The starting design is a 66-residue helical minibinder. It rests its second and third helices and its C-terminal loop against a killer toxin Kp4 domain-containing protein from Hypocreales.

Target: MKYSVILSFGSLAATTSALGINCRGSFACGGGSGNLINLKSIVDNIQPRDRFYPAQQQIACTGDTCAFFQNGASGTAEQVSADLQALLDHGCKKCGSVPTQPGNNVADGQLTVNYVSHPNCQGAC

Starting design: GPADRKPSREAKDAFARLLRTETDTDKVTNAMYAFFDGVEEFSDEEKALDRAYARRQRALGFWGFQ

Computed backbone of the complex, before any changes:
Amino acid sequence: MKYSVILSFGSLAATTSALGINCRGSFACGGGSGNLINLKSIVDNIQPRDRFYPAQQQIACTGDTCAFFQNGASGTAEQVSADLQALLDHGCKKCGSVPTQPGNNVADGQLTVNYVSHPNCQGAC
Amino acid sequence: GPADRKPSREAKDAFARLLRTETDTDKVTNAMYAFFDGVEEFSDEEKALDRAYARRQRALGFWGFQ
């Protein structure tokens, strides 16, 4: 067997950056600012529960960590509470993103928790 | 080998160019995910690119940063 030629071909032809539920974020997420448990507590207390959040709007912040929708997603405070719980159940501590559509792909819409340079609020925005 | 991927010089330069030229905030987000995939311990340059990502999103009107 010529051995080596075959292996150079295979699995590196990935043409998409499909990413599902994850705990990724800025290096600043580990900097001691807010965490997911605090954000969940804040969002669980937002009233009314059907208060609507468009994409890219800060929903809640603790320290320099905020929750917001990306990739075209939007939703209610109740949906954000469920998404934050999904991140906690996934084992995330500080930052992460959860897909909002079936198919487990953040590119189709996501609720994100990440570092922001200019939080609009502390608590519910 | 270890899981901690280090982006090549070519990848760093391409990502920096994208941050200067791409105007679609969703494409910028998805490029960031691709660039940092498997990066666990950020070098100084990777930290700088992470900050540049945040600045670009703010400049493009990602009003999550308002």

On helix 2, binder T25, D26, T29 and N30 hydrogen-bond with target Q56, Q70 and N71, while binder Y33 lies against target L19, R24, V106 and Q110. Binder D37 forms a salt bridge with target R24. Binder F42 and the helix 3 residues K47, D50 and R51 gather around target F27. In the C-terminal loop, binder F62 rests on target Q56, F68 and Q70, and binder G64 pairs its backbone with that of target Q56.

All structures and outcomes here are computed, and none has been confirmed by experiment. Each candidate makes replacements in the binder and is compared with the baseline, the best design up to that point.

## Candidate 1

What follows from D26->G/Y33->F, both in helix 2?

Prediction: Affinity falls sharply, and no reliable bound structure emerges. Glycine cannot supply D26's side-chain hydrogen bond to the backbone of target N71, and phenylalanine lacks the hydroxyl that lets Y33 bond with target S97 and Q110. Either loss could matter. The starting design remains the baseline.

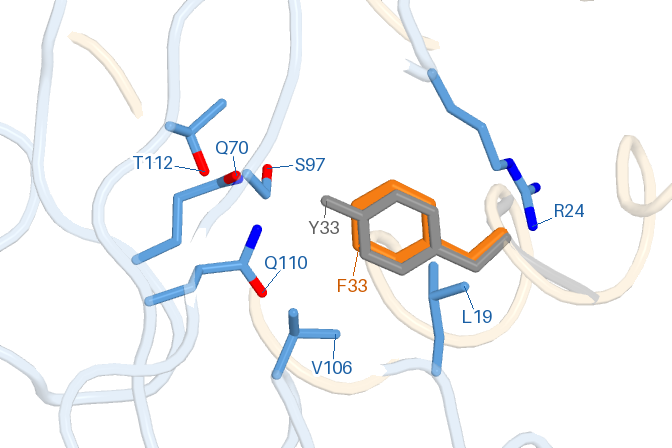
Y33->F overlaid on the baseline pose near target L19, R24, S97 and Q110, with the old side chain gray, the new one orange and target residues blue. Throughout, dashed lines are the polar contacts of just the one model drawn; the text counts only contacts that most of the models share.

## Candidate 2

How does helix 3 respond to K47->Y/D50->Q?

Prediction: The pair is computed to be strongly unfavorable and is dropped. Both original residues lie against target F27, and D50 also hydrogen-bonds to target S26. A bulky ring and a longer, neutral amide may fit this patch poorly, but the candidate's placement is too uncertain to tell.

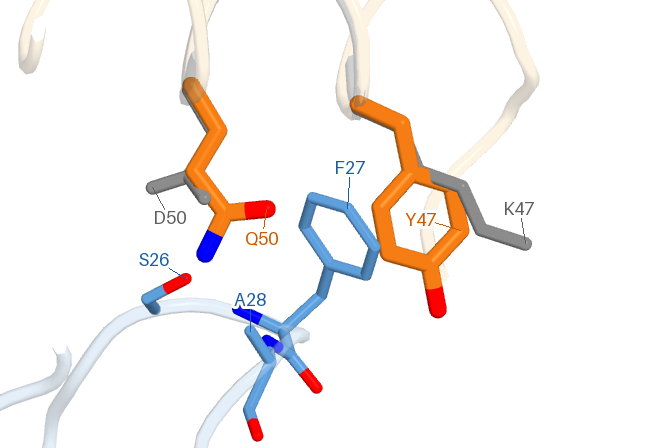
K47->Y/D50->Q superimposed on the baseline pose beside target S26 and F27.

## Candidate 3

What is the effect of Y33->L/R51->E, in helices 2 and 3?

Prediction: Affinity rises, and this becomes the baseline. L33 keeps the contact with target L19 and the backbone hydrogen bond to target R24, but gives up tyrosine's other contacts. E51 touches target F27 as arginine did, despite its opposite charge. Elsewhere, binder Y53 gains a hydrogen bond to target Q70, and binder R58 stops packing against target H118. Tyrosine's polar bonds appear dispensable here, though neither replacement can claim the gain alone.

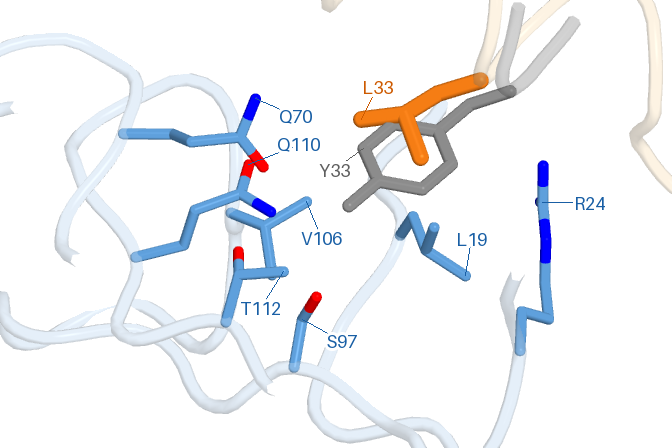
Y33->L among target L19, R24, S97, V106 and Q110.

## Candidate 4

What happens with D4->S/R58->K, near the N-terminus and in helix 3?

Prediction: Affinity drops steeply, and the model finds no dependable way to seat the binder. D4 has no persistent target contact and R58 only grazes target S117, so the contacts do not explain the loss. The baseline stands.

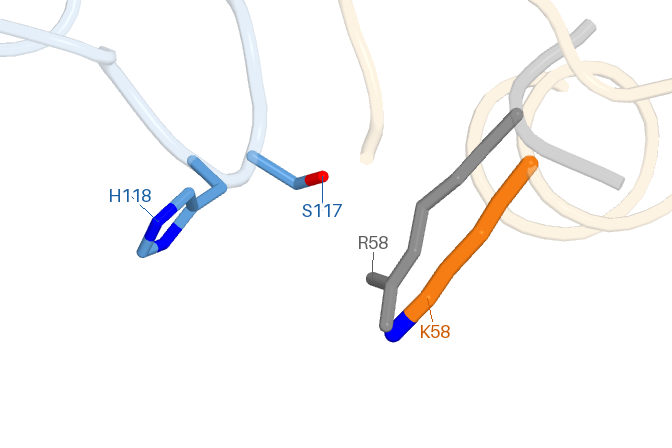
R58->K next to target S117 and H118.

## Candidate 5

How does the C-terminal loop fare with F62->L/Q66->N?

Prediction: This is computed to be highly unfavorable, with no trustworthy complex, and is discarded. In the baseline, F62 lies on target Q56 and the Q66 backbone bonds to target S117. Leucine may be a poor substitute for the flat ring, although the shorter side chain at 66 could also contribute.

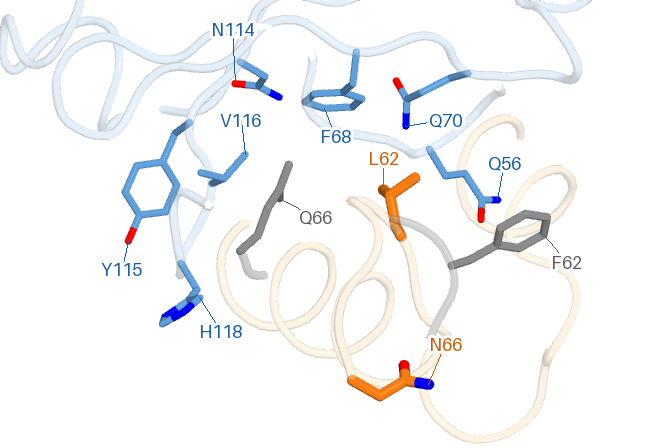
F62->L/Q66->N with target Q56, F68, Q70 and H118.

## Candidate 6

What does D50->R do in helix 3?

Prediction: Affinity falls by a wide margin, leaving the binder without a convincing pose. Aspartate hydrogen-bonds to target S26 and fits against S26 and F27. Arginine is much longer, positive, and a donor rather than an acceptor, so the site probably prefers the short carboxylate. D50 stays.

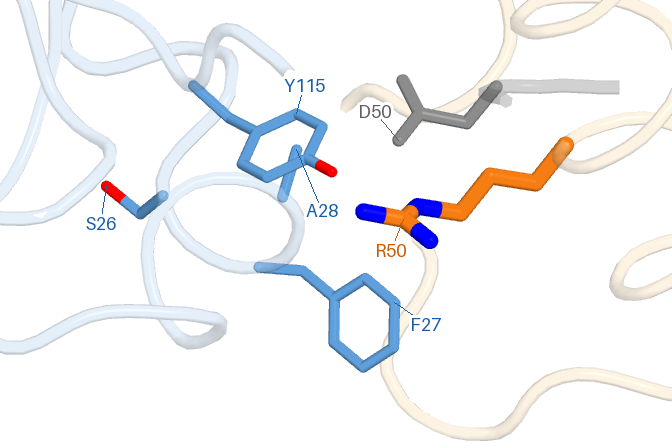
D50->R beside target S26, F27 and Y115.

## Candidate 7

What comes of Q66->W at the C-terminus?

Prediction: The replacement is computed to be very unfavorable, and the bound arrangement becomes uncertain. Q66 bonds to target S117 through its backbone, which tryptophan could also do, so that contact does not account for the result. The large ring may disturb how the loop settles. Q66 is kept.

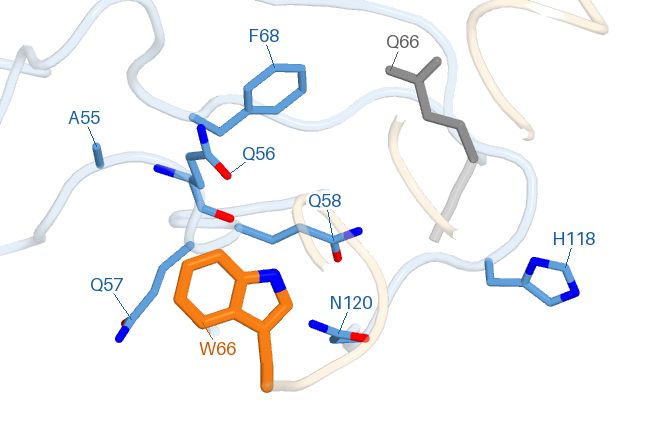
Q66->W placed on the baseline pose near target Q56, Q58, H118 and N120.

## Candidate 8

Where does D26->K/W63->L, in helix 2 and the C-terminal loop, lead?

Prediction: Affinity falls a long way, with no credible docking, so neither replacement is kept. D26 rests on target N71, whereas W63 only brushes target Q56. Putting a long, positive side chain against N71 is a plausible cause, but the leucine's share is unknown.

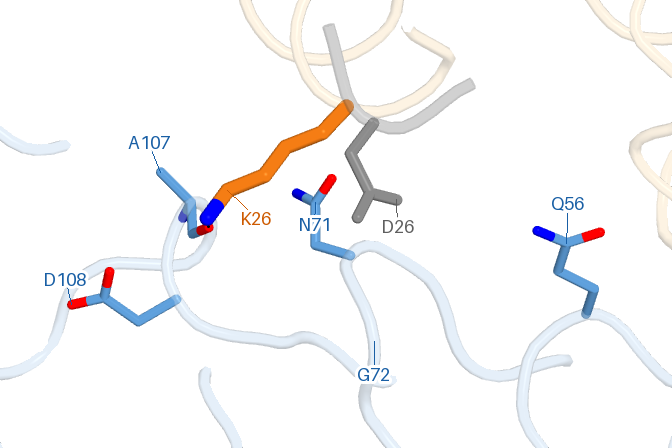
D26->K near target Q56, N71 and G72.

## Candidate 9

What results from D50->V/F65->S, in helix 3 and the C-terminal loop?

Prediction: The pair is computed to be markedly unfavorable and yields no reliable pose. Valine cannot take over aspartate's hydrogen bond to target S26, while serine removes a ring that lightly touches target V116 and S117. The lost bond may be part of the cause. The baseline is unchanged.

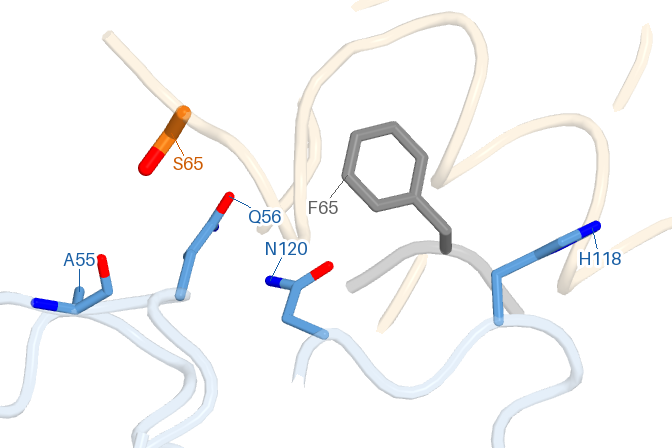
F65->S overlaid on the baseline pose with target Q56, H118 and N120.

## Candidate 10

How does D50->S/F62->T, in the same two segments, compare?

Prediction: Affinity is far lower, the binder's position is unresolved, and the pair is set aside. Serine can hydrogen-bond, but it is uncharged and may not reach target S26. Threonine offers target Q56 much less surface than phenylalanine does. Either could be responsible.

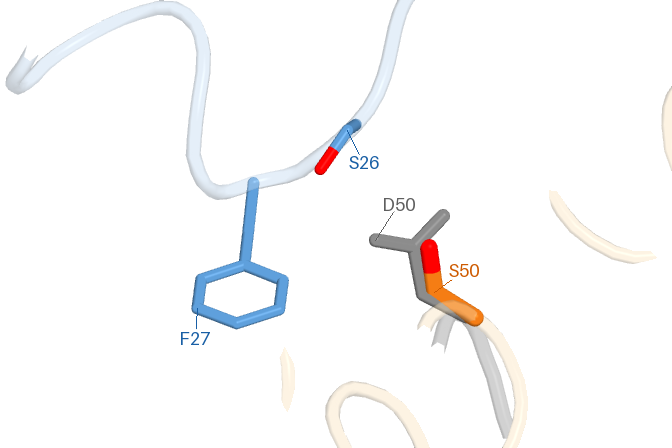
D50->S superimposed on the baseline pose next to target S26 and F27.

## Candidate 11

What is the outcome of W63->K in the C-terminal loop?

Prediction: This is computed to be favorable, and K63 joins the baseline. Tryptophan makes only glancing contact with target Q56, but with lysine the two backbones form a hydrogen bond. A flexible, water-compatible side chain may let the loop settle against the target more readily than a bulky ring does.

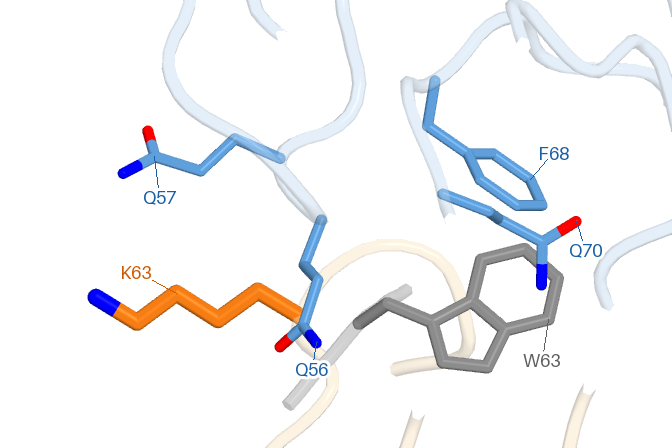
W63->K with target Q56, Q57, F68 and Q70.

## Candidate 12

What do M32->F/A54->H, in helices 2 and 3, bring about?

Prediction: Affinity rises, and both are carried forward. M32 only skims target R24, whereas F32 lies on target G25, where the absence of a side chain leaves room for a ring. A54 has no lasting contact, but H54 reaches target S26 and Y115 and hydrogen-bonds to the Y115 backbone.

Binder T29 also gains packing on target Q70, as do binder L33 and D37 on target R24. Hydrogen bonds from binder T25 to target Q56 and binder Y53 to target Q70 disappear. The added contact surface probably outweighs these losses, though the replacements' separate contributions are unknown.

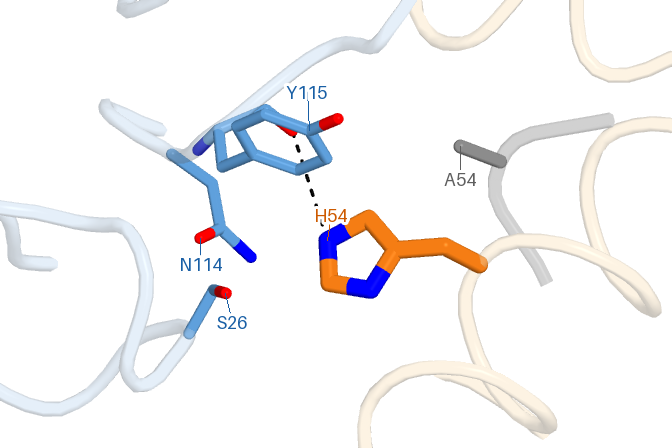
A54->H among target S26, N114 and Y115.

## Candidate 13

What follows from L33->A/F65->I, in helix 2 and the C-terminal loop?

Prediction: Affinity falls heavily, so the baseline holds. A33 retains the backbone bond to target R24 but loses leucine's packing on L19 and R24. F65 now rests on target F68 and N114, whereas I65 merely grazes F68 and V116 through H118. Binder K63 also loses packing on target Q56, although binder T25 regains its bond there. Reduced side-chain coverage is the likely cost.

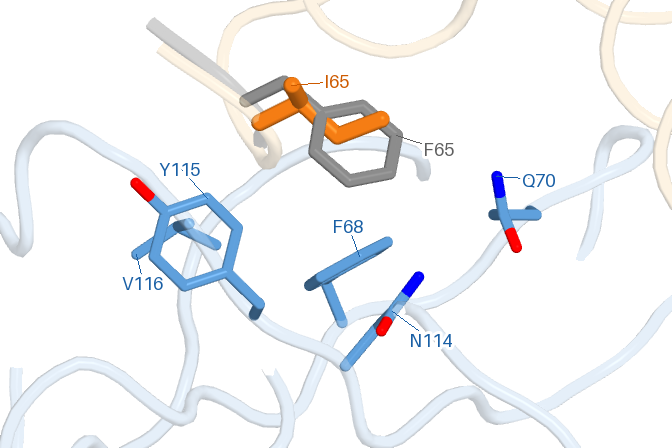
F65->I near target F68, N114 and V116.

## Candidate 14

How does F62->A/K63->I affect the C-terminal loop?

Prediction: It is computed to be strongly unfavorable and is not adopted. In this baseline, F62 spans target Q56, F68 and Q70, while alanine scarcely reaches Q56. I63 preserves lysine's backbone bond and packing with Q56. That points toward the missing ring, without proving it. Binder H54 also loses contact with target S26.

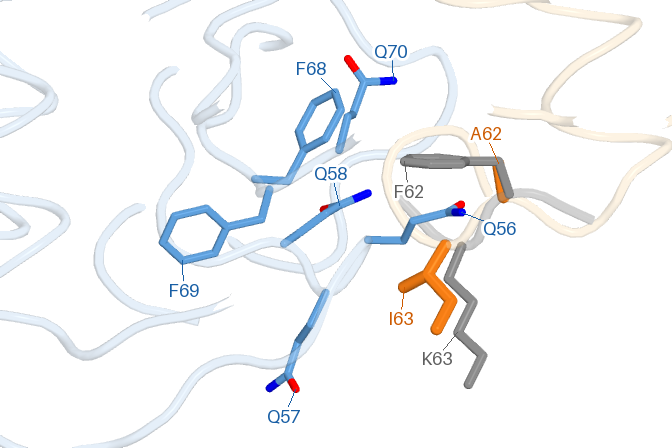
F62->A/K63->I against target Q56, F68 and Q70.

## Candidate 15

What happens with A34->D/F42->S, in helix 2 and the loop after it?

Prediction: Affinity falls, and the baseline stays. Like alanine, D34 only brushes target R24, forming no salt bridge. S42 largely gives up phenylalanine's packing on target F27. Binder D50 gains a hydrogen bond to the F27 backbone, but this apparently cannot make up for the lost contact between the rings.

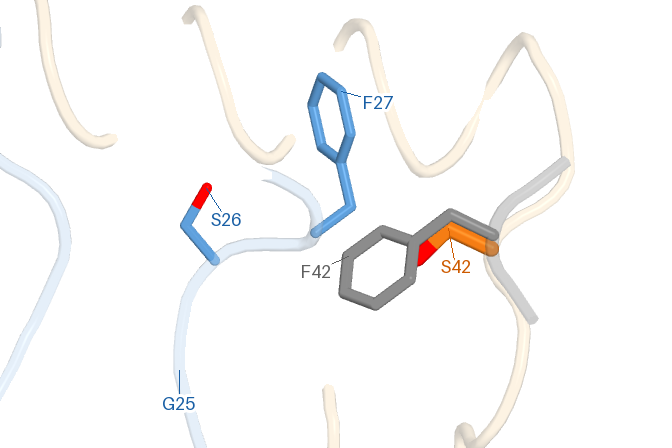
F42->S beside target G25, S26 and F27.

## Candidate 16

What does F65->Y do in the C-terminal loop?

Prediction: Affinity is essentially unchanged, and F65 is retained. Tyrosine still lies on target F68, adds packing on V116, and hydrogen-bonds to N114. Meanwhile, binder E51 and H54 lose packing on target F27 and S26, respectively. The gains and losses may cancel, and either ring seems to suit the site.

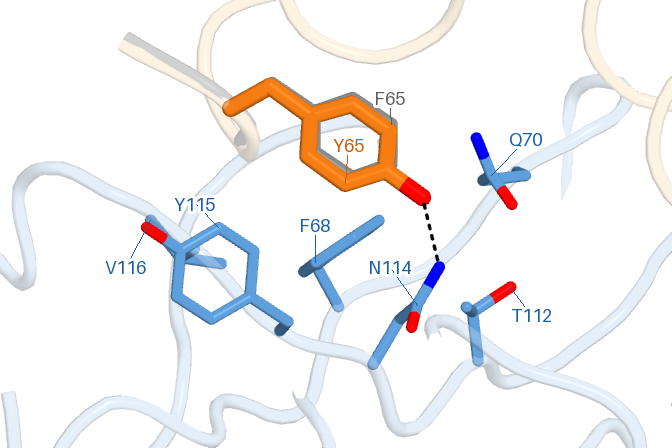
Y65 from F65->Y among target F68, N114 and V116.

## Candidate 17

And what of F65->K at the same position?

Prediction: Lysine is computed to be highly unfavorable, so F65 stays. Packing on target F68 and N114 vanishes, leaving a backbone bond to target N120. Binder K63 loses its hold on target Q56, binder R58 shifts from target S117 to H118, and binder T25 bonds to Q56. The ring at 65 appears to anchor the loop in a way these substitute contacts cannot.

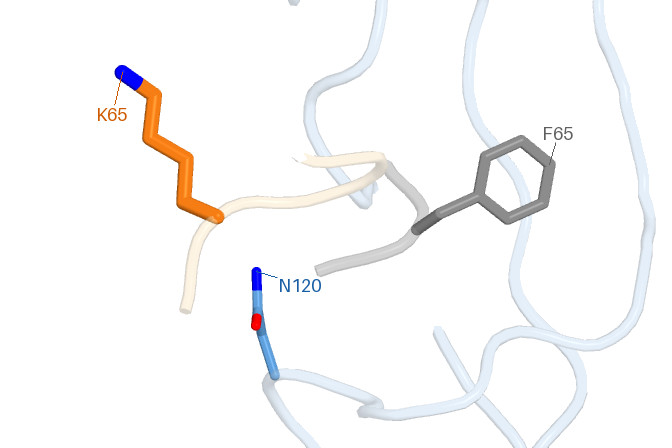
F65->K near target N120, with the old binder overlaid on the new pose.

## Candidate 18

What comes of H54->Y/G61->Y, in helix 3 and the C-terminal loop?

Prediction: Affinity drops sharply, no dependable complex is found, and both are dropped. Tyrosine may be too long to reproduce histidine's fit against target S26 and Y115 and its bond to the Y115 backbone. G61 hardly touches target Q56, but replacing a glycine could restrict the loop's turn.

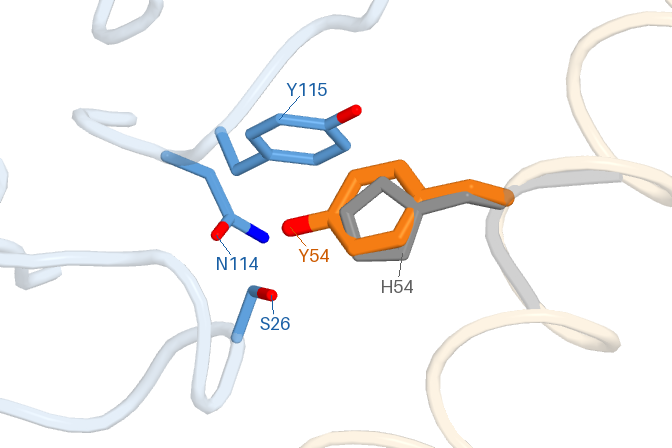
H54->Y placed on the baseline pose with target S26, N114 and Y115.

## Candidate 19

How does L33->F/Q66->R, in helix 2 and at the C-terminus, fare?

Prediction: The pair is computed to be unfavorable and is not kept. F33 still lies on target L19 and R24 but loses the backbone bond to R24. R66 gives up glutamine's backbone bond, now to target H118, and only grazes H118 and N120. Binder N30, Y53 and H54 gain contacts with target A107, Q70 and S26, while E51 and H54 lose packing. The missing backbone bonds may tip the balance.

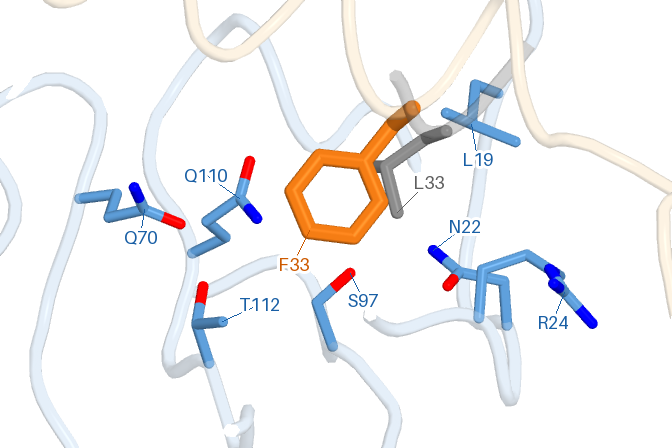
L33->F among target L19, N22, R24 and Q110.

## The final design

Candidate 12 is the best overall, carrying M32->F/Y33->L/R51->E/A54->H/W63->K. Its predicted affinity is far above that of the starting design, and its interface is modelled with confidence.

Final design: GPADRKPSREAKDAFARLLRTETDTDKVTNAFLAFFDGVEEFSDEEKALDEAYHRRQRALGFKGFQ

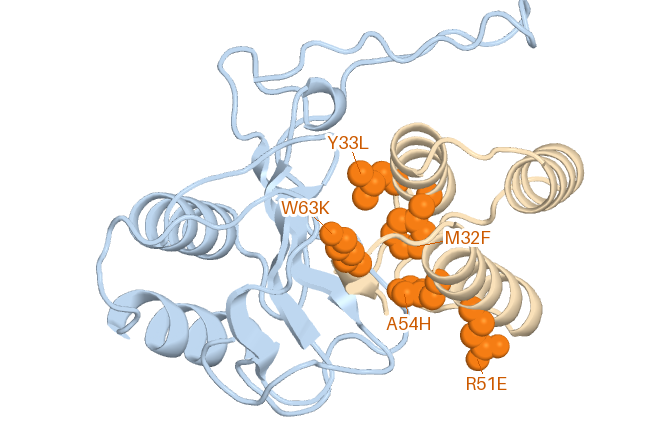
The final complex, with the target pale blue, the binder pale orange and side chains that differ from the start as orange spheres.

## What this target wants

Around target L19 and R24 through F27, the predictions favor close packing supported by polar contacts. They favor leucine at binder 33, rings at 32 and 42, and a histidine at 54 that reaches the target Y115 backbone. The short carboxylate of binder D50 suits target S26, and every candidate replacing it is computed to be much less favorable. Binder D37 keeps its salt bridge to target R24, and binder D26, T29 and N30 meet target Q70 and N71, though none of these four is tested alone.

Along target Q56, F68 and N114, the predictions favor phenylalanine at binder 62 and phenylalanine or tyrosine at 65. Lysine is preferred to tryptophan at 63, with the backbone of residues 63 and 64 bonded to target Q56.

The predictions argue against arginine at binder 50, lysine at 65 and tryptophan at 66. Less certainly, because the evidence comes from paired replacements, they argue against small side chains at 33, 42 and 62 and against changing D26.